The binder covers a largely nonpolar surface of a polyketide cyclase from an unclassified Pseudonocardia, where a helical stretch lies beside a turn between strands. All structures and outcomes here are computed predictions, untested by experiment.

Target sequence: MHERGSAMIEARASVEIGVEAAAAWVVVANYRLDPLWRNGVLEMTPSPDGVVRPGTTTVERMRLAGRTMRNDGVVRLVDPGASFEWRTTAGAEAEGSRTVVALGAGRCRVTLVLRVTPRGLSVLAAPALGPMLRRGLRADAVRLARLVEGRERQPGVDISGSSTHS

Starting binder sequence: DPLEEIKDPEEFKNFVEFMRQLIEENGGSLADPDDPDAQELEEMIKDPDVDFEQLKEWYKRVYLN

In silico complex, binder last:
Amino acid sequence: MHERGSAMIEARASVEIGVEAAAAWVVVANYRLDPLWRNGVLEMTPSPDGVVRPGTTTVERMRLAGRTMRNDGVVRLVDPGASFEWRTTAGAEAEGSRTVVALGAGRCRVTLVLRVTPRGLSVLAAPALGPMLRRGLRADAVRLARLVEGRERQPGVDISGSSTHS
Amino acid sequence: DPLEEIKDPEEFKNFVEFMRQLIEENGGSLADPDDPDAQELEEMIKDPDVDFEQLKEWYKRVYLN
Repeated sequence: MHERGSAMIEARASVEIGVEAAAAWVVVANYRLDPLWRNGVLEMTPSPDGVVRPGTTTVERMRLAGRTMRNDGVVRLVDPGASFEWRTTAGAEAEGSRTVVALGAGRCRVTLVLRVTPRGLSVLAAPALGPMLRRGLRADAVRLARLVEGRERQPGVDISGSSTHS
Repeated sequence: DPLEEIKDPEEFKNFVEFMRQLIEENGGSLADPDDPDAQELEEMIKDPDVDFEQLKEWYKRVYLN
């Protein structure tokens, strides 16, 4: 059966973090910090810098499968402190969202959504790409949680994502 | 039919190399163990003798059948 026409592959991952939602938001909504928690991201440059707002653009260099790729993006919608949606404007065809929900008692949940539209021969790889993207996104979510929790345990330690002093 | 639009042998070579590197980066296997079609695709990708006709026949059986 051919239910896989022009399939958009969706990956979704959630993680609960033992911090207030605002503490997670200032990390997950600041693209400059992406290299610290997203596997394979070599550089990520938002414009303007800082927490996203509608129209924030991004230039991303990443490594995947031995290739360095450039993906440009734009933030479309922002619900401040809670969520934003993004899409690519060059490179891989993708879109997604990042959402933070307060759970009370100093805890929150972050949900990452990635939707990729494969092109060309990559369409053949859809049965393997989906599980890979879901697994990778889940691993990224875990790293995000560790980064956010690390900031809360050691307030005042700069974790802005700069490694320029090493 | 996305396969009928692929005319460049370099695209097939690049696809196989890309997939092999993805497999390596994911601990030697991407395919869900409970998905025999994905397992078969992965085995074809790892086979040094894989060719485009093998991949096309796999695609027709899995997606178009």

The 65-residue helical binder rests Phe15 against target Leu121, Leu124 and Ala125, and Phe18 and Leu22 against target Leu64 and Ala65. Each design is compared with the parent sequence, the best one so far.

## Design 1

With binder isoleucine 6 to arginine, phenylalanine 15 to histidine, alanine 38 to leucine and phenylalanine 52 to tyrosine in the sequence, predicted affinity is lower. No reliable pose emerges. Ile6 and Phe15 originally touch target Leu121, so added polarity may be unwelcome, though no edit is isolated.

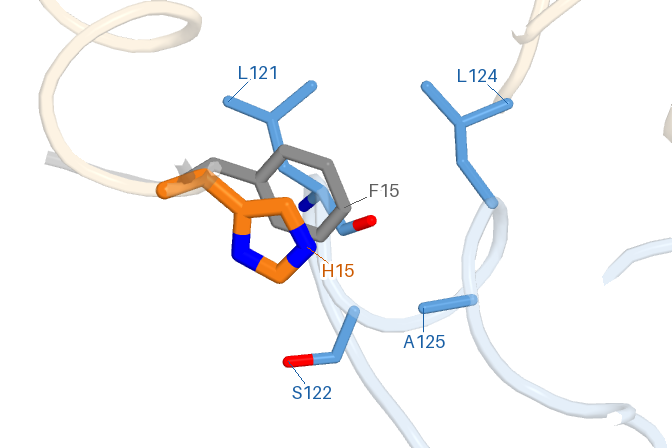
Phenylalanine 15 (gray) to histidine (orange), with target Leu121, Leu124 and Ala125 (blue). The close-ups each come from a single predicted structure, whose polar contacts are dashed; the text follows the consensus of the predictions, so the two can differ.

## Design 2

The variant with binder asparagine 14 to tryptophan and asparagine 26 to arginine shows reduced predicted binding. The asparagines only graze target Arg67 and Met132, respectively, and the variant's placement is uncertain, leaving the loss unexplained.

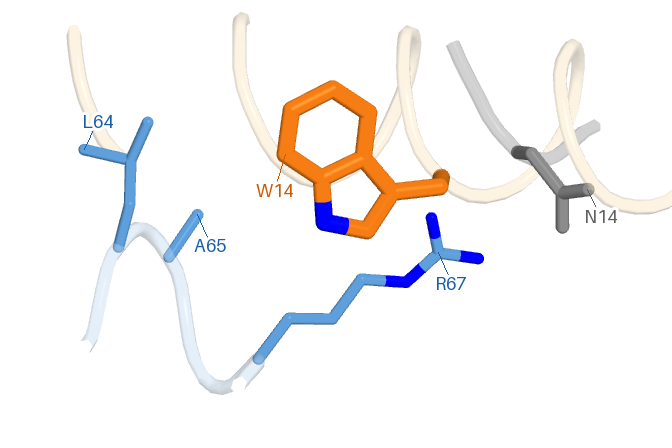
Asparagine 14 to tryptophan, with target Leu64, Ala65 and Arg67.

## Design 3

Think of binder leucine 30 to valine plus tryptophan 58 to valine as a downgrade to predicted binding. Leu30 lies against target Ala128 and Met132, while Trp58 brushes target Leu124 and Pro127. Valines may fall short of these surfaces, but no dependable pose confirms this.

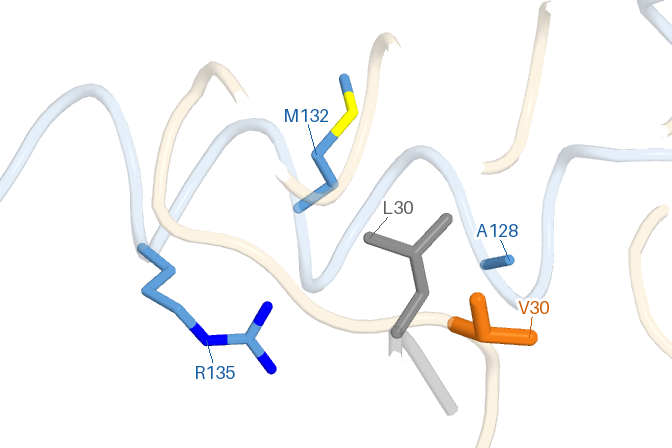
Leucine 30 to valine, overlaid on the parent pose, with target Ala128, Met132 and Arg135.

## Design 4

After leucine 30 to glutamate, the binder is predicted to hold the target more loosely than the parent sequence does. Its position becomes uncertain. Although target Arg135 is nearby, a carboxylate probably suits the nonpolar patch at target Ala128 and Met132 poorly.

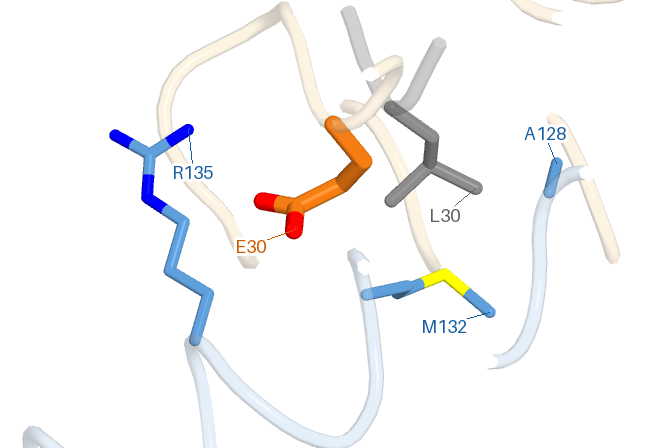
Leucine 30 to glutamate, with target Ala128, Met132 and Arg135.

## Design 5

The variant with binder phenylalanine 18 to tyrosine and leucine 22 to glutamine is expected to lose affinity. Both original residues cover target Leu64 and Ala65, and the variant has no trustworthy pose. Burying polar groups without hydrogen-bond partners is a plausible cost.

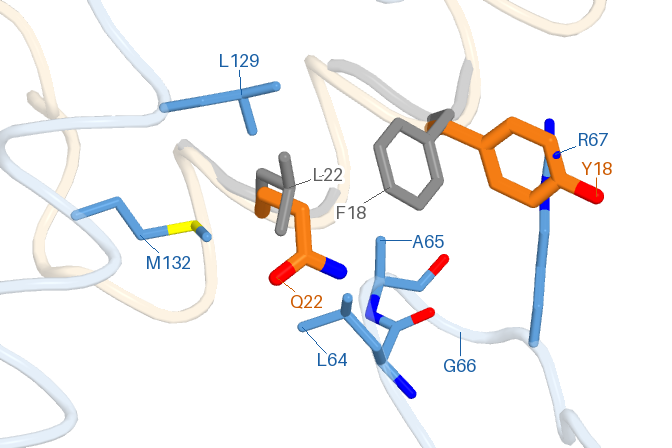
Phenylalanine 18 to tyrosine and leucine 22 to glutamine, overlaid on the parent pose, with target Leu64, Ala65 and Met132.

## Design 6

Once binder isoleucine 6 to valine is in the sequence, predicted affinity is about unchanged. Both side chains reach target Leu121, suggesting that the smaller hydrophobic group suffices. The edit is not kept.

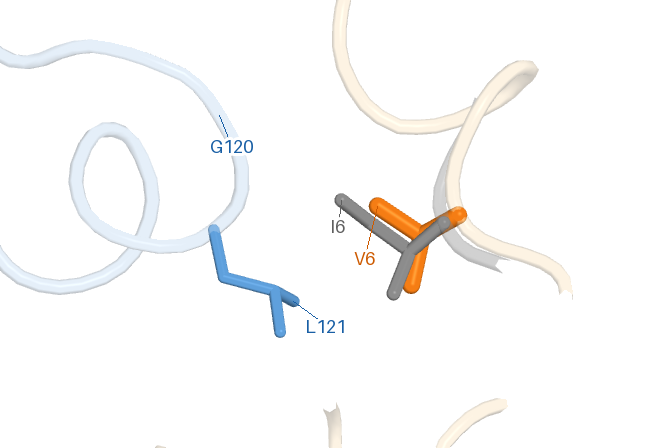
Isoleucine 6 to valine, with target Gly120 and Leu121.

## Design 7

The variant with binder leucine 55 to glutamate and asparagine 65 to tryptophan shows weaker computed binding. It cannot be placed reliably. In the parent sequence, Leu55 touches target Leu124 and Asn65 has no lasting contact, so charge beside that leucine is the likelier culprit.

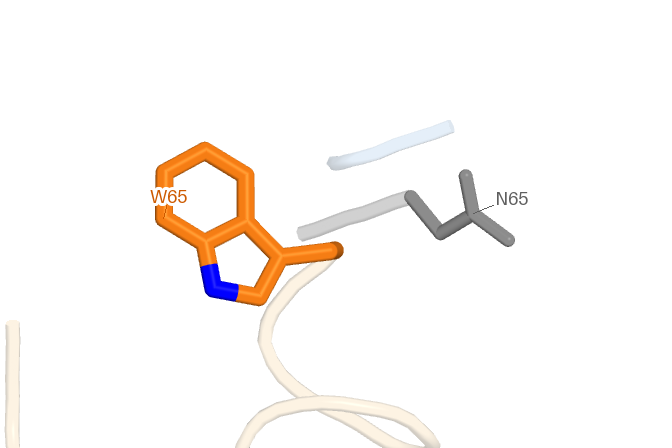
Asparagine 65 to tryptophan, overlaid on the parent pose, with no target residue close enough to draw.

## Design 8

Binder methionine 19 to histidine plus leucine 22 to proline amounts to a predicted downgrade. Met19 originally meets target Ala125, and Leu22 spans target Leu64, Ala65 and Met132. Histidine adds polarity and proline can disrupt the second helix, either of which might explain the absence of a clear pose.

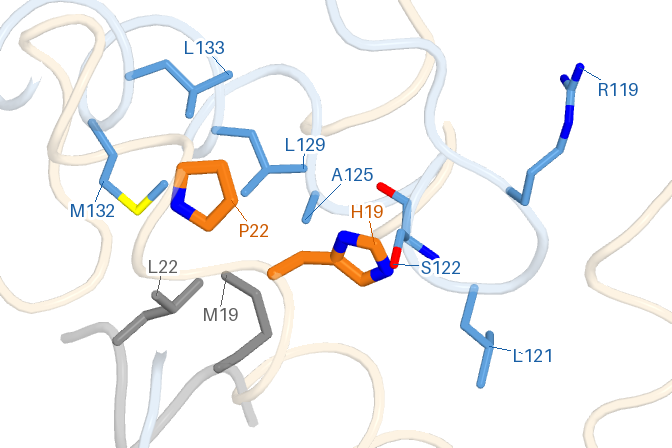
Methionine 19 to histidine and leucine 22 to proline, overlaid on the parent pose, with target Ala125 and Met132.

## Design 9

After tyrosine 59 to valine, the modelled binder holds on about as tightly as the parent sequence. Valine preserves the contact with target Leu124, and binder Leu41 now meets target Pro127. The aromatic ring appears dispensable, but the edit is not adopted.

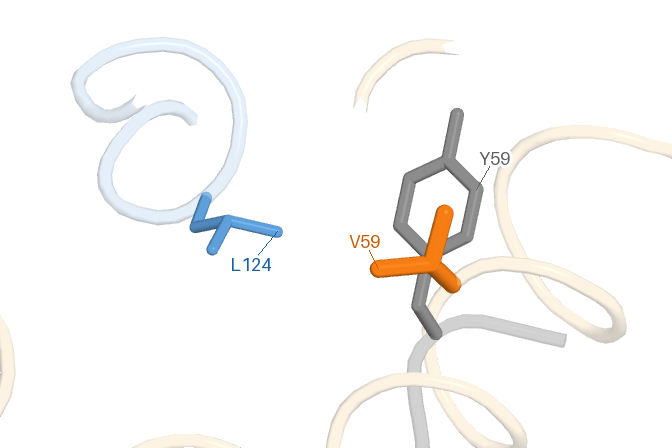
Tyrosine 59 to valine, with target Leu124.

## Design 10

The binder with leucine 41 to tryptophan is predicted to gain a great deal of affinity. Leucine, on the third helix, only skims target Leu124 and Ala125. Tryptophan lies against target Ala125, Pro127 and Ala128 and hydrogen-bonds to the backbone of target Leu124. These small target side chains probably leave room for the broad indole, whose NH can donate to a backbone carbonyl.

Elsewhere, binder Phe18 reaches target Met69, binder Phe52 meets target Leu124, and binder Asn26 gains a backbone hydrogen bond with target Arg135. This design becomes the parent sequence.

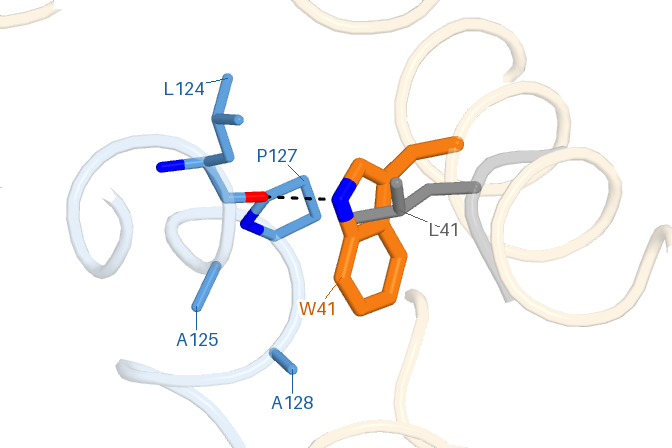
Leucine 41 to tryptophan, with target Leu124, Ala125, Pro127 and Ala128.

## Design 11

Once binder phenylalanine 15 to leucine and phenylalanine 18 to leucine are in place, computed affinity is lower. Position 15 loses target Ala125. Position 18 loses target Leu64 and Met69 and scarcely reaches target Ala65 and Arg67. Hydrophobicity alone seems insufficient without the reach of the rings.

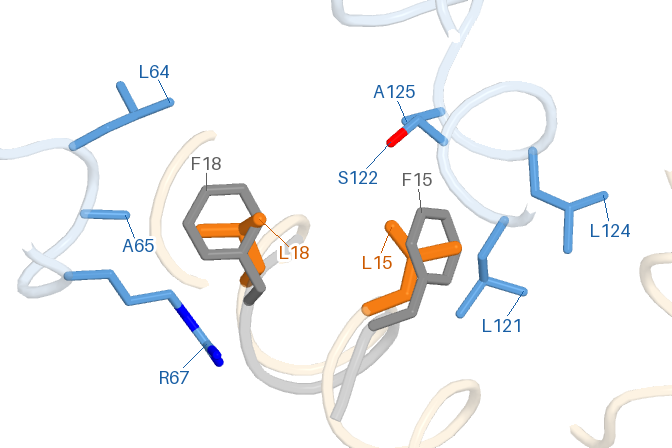
Phenylalanines 15 and 18 to leucine, with target Leu64, Arg67, Leu121 and Ala125.

## Design 12

The variant with binder glutamine 21 to alanine and aspartate 51 to threonine shows improved predicted binding. Position 21 largely withdraws from target Ala65, and position 51 has no stable contact before or after, so contacts do not explain the gain. Alanine may help by favoring a helix. Both edits are carried forward.

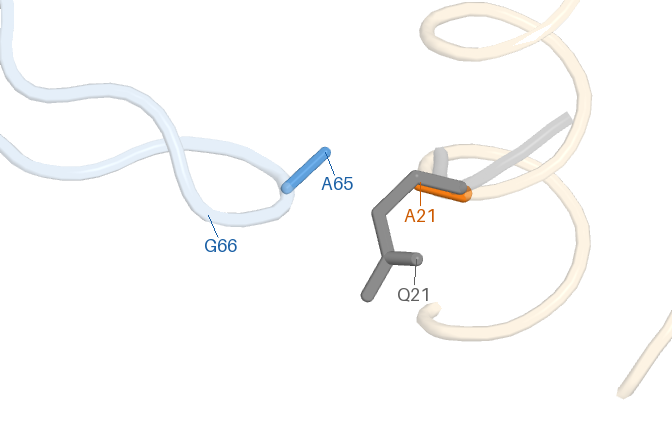
Glutamine 21 to alanine, with target Ala65 and Gly66.

## Design 13

Think of binder phenylalanine 12 to methionine, alanine 21 to phenylalanine, leucine 30 to tryptophan and phenylalanine 52 to tyrosine as a large predicted downgrade. No convincing pose remains. Leu30 sits among target Ala128, Pro131, Met132 and Arg135, where tryptophan may be too bulky, although any of the four edits could contribute.

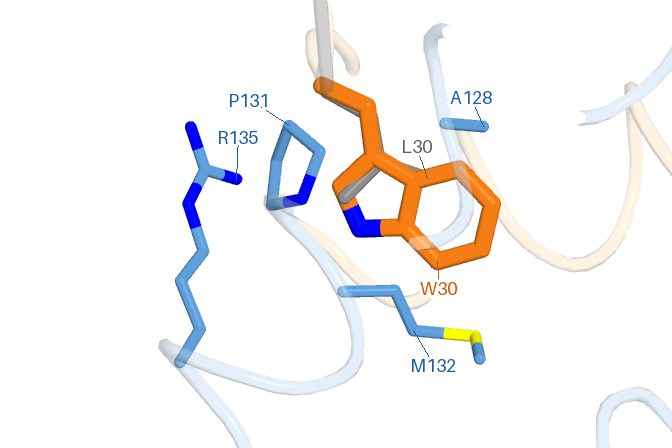
Leucine 30 to tryptophan, overlaid on the parent pose, with target Ala128, Pro131 and Met132.

## Design 14

After glutamate 11 to valine, asparagine 26 to methionine, serine 29 to aspartate and alanine 38 to glycine, the binder is predicted to hold on more tightly than the parent sequence. Met26 adds packing against target Met132 and Arg135. Positions 26 and 29 keep their backbone hydrogen bonds with that arginine, and binder Leu30 regains one.

Val11 eases away from target Leu121, and position 38 still only grazes target Pro127. Binder Pro2 and Ile6 settle against target Leu124, while binder Leu3 and Glu25 lose packing. Methionine's nonpolar reach and aspartate's charge near arginine may both help, but neither is tested alone. All four edits are kept.

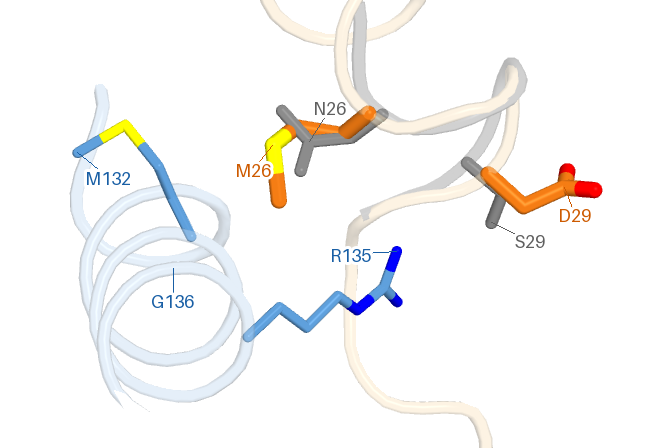
Asparagine 26 to methionine and serine 29 to aspartate, with target Met132 and Arg135.

## Design 15

The variant with binder leucine 3 to arginine and leucine 55 to alanine is expected to lose much affinity. Position 3 gives up a faint contact with target Leu124, while position 55 keeps one. Binder Trp41 gains packing there, but binder Leu30 loses its hydrogen bond with target Arg135. These small shifts hardly explain the loss, so the leucines may support the binder's own fold.

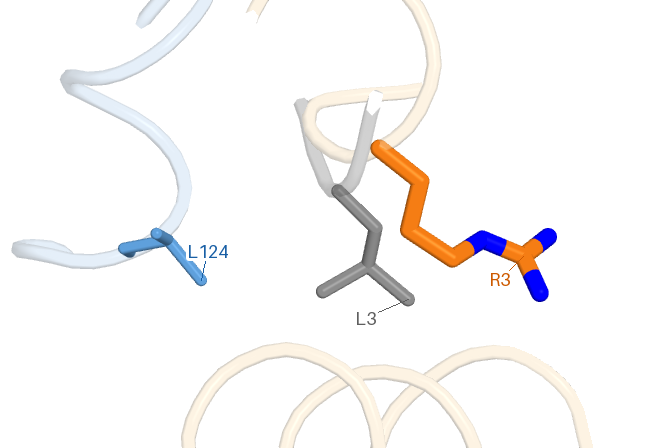
Leucine 3 to arginine, with target Leu124.

## Design 16

With binder leucine 3 to lysine, asparagine 14 to histidine, phenylalanine 15 to methionine and leucine 64 to valine, predicted affinity is far lower. His14 retains a backbone hydrogen bond with target Arg67, but Met15 loses target Leu121 and Ala125. Binder positions 3 and 6 leave target Leu124, and binder position 64 leaves target Met1. Thinner nonpolar coverage is a likely cause.

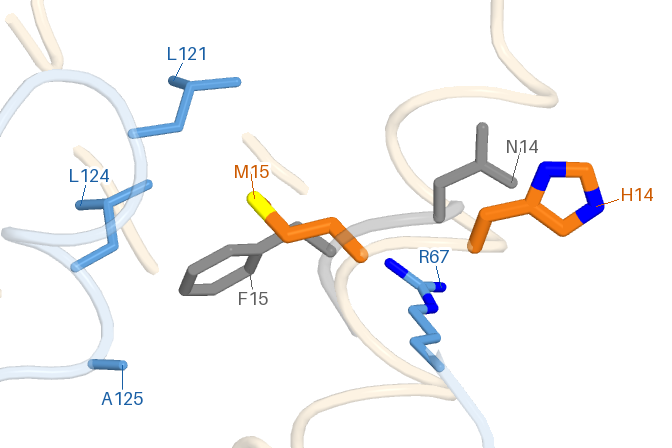
Phenylalanine 15 to methionine and asparagine 14 to histidine, with target Arg67, Leu121 and Leu124.

## Design 17

The binder with tryptophan 41 to tyrosine shows greatly reduced modelled binding. It no longer has a well-defined pose. Tyrosine is also aromatic and can donate a hydrogen bond, but its shape presumably cannot both cover target Ala125, Pro127 and Ala128 and engage the target backbone at Leu124.

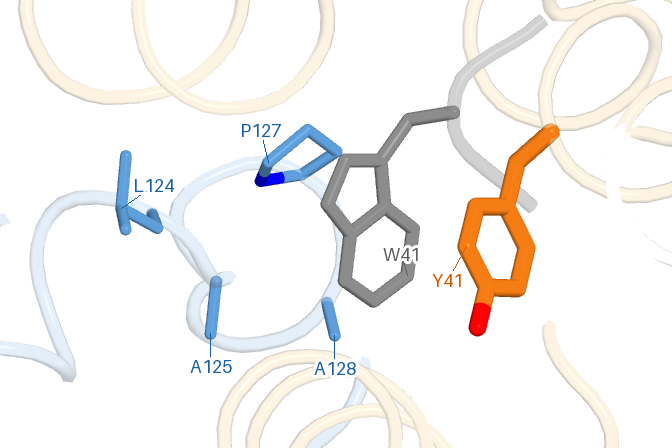
Tryptophan 41 to tyrosine, overlaid on the parent pose, with target Leu124, Ala125, Pro127 and Ala128.

## Design 18

Think of binder leucine 30 to arginine as a steep downgrade to predicted binding. Packing against target Ala128, Pro131 and Met132 disappears, as does the hydrogen bond with target Arg135, which may repel the new charge. Binder Pro2, Ile6 and Phe18 also lose contacts, while binder Ala21 and Phe52 gain some.

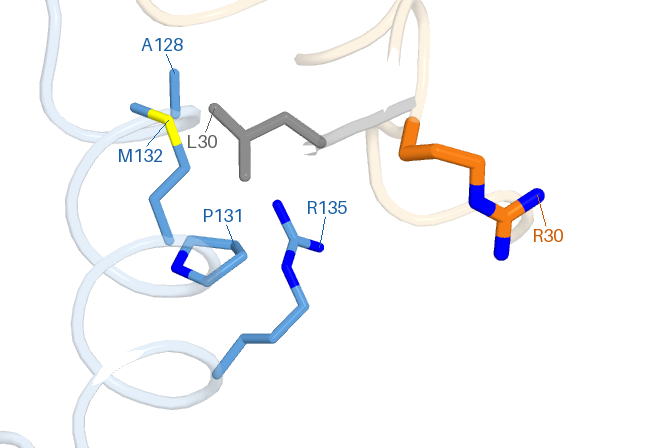
Leucine 30 to arginine, with target Ala128, Pro131, Met132 and Arg135.

## Design 19

The variant with binder glutamate 5 to lysine and alanine 31 to glutamate is predicted to lose affinity sharply. Lys5 retreats from target Leu121, and Glu31 gives up light contact with target Pro127 and Pro131. Binder Tyr63 gains packing, but binder Phe18 loses target Met69, and binder Leu30 loses target Pro131 and its hydrogen bond. The charge at position 31 may disturb this loop, though the edits are not separated.

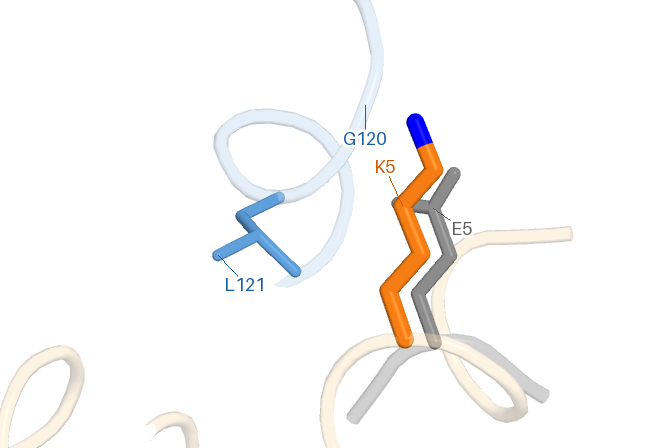
Glutamate 5 to lysine, with target Gly120 and Leu121.

## What the target favors

Design 14 is best overall, retains the edits of designs 10 and 12, and is predicted to bind far better than the start.

Final binder sequence: DPLEEIKDPEVFKNFVEFMRALIEEMGGDLADPDDPDGQEWEEMIKDPDVTFEQLKEWYKRVYLN

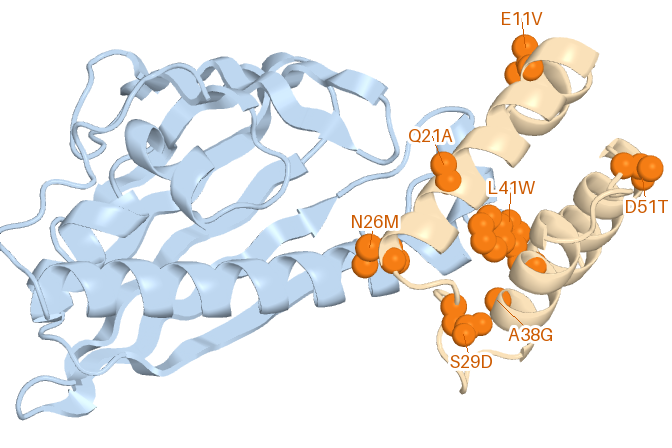
The final complex, with the target pale blue, the binder pale orange and side chains that differ from the start as orange spheres.

The predictions most clearly favor tryptophan at binder position 41, covering target Ala125, Pro127 and Ala128 while hydrogen-bonding to the backbone of target Leu124. They favor leucine at binder position 30, against target Pro131 and Met132, in a loop whose backbone engages target Arg135. Combined edits support binder phenylalanines at 15 and 18 and, less directly, nonpolar side chains at 22 and 26.

Binder positions 6 and 59 tolerate valine in the starting design. The predictions argue against either charge at position 30 and against tyrosine at 41. More tentatively, they disfavor shrinking the two phenylalanines, adding polar groups over the target's leucines, and replacing binder leucines that may support the fold.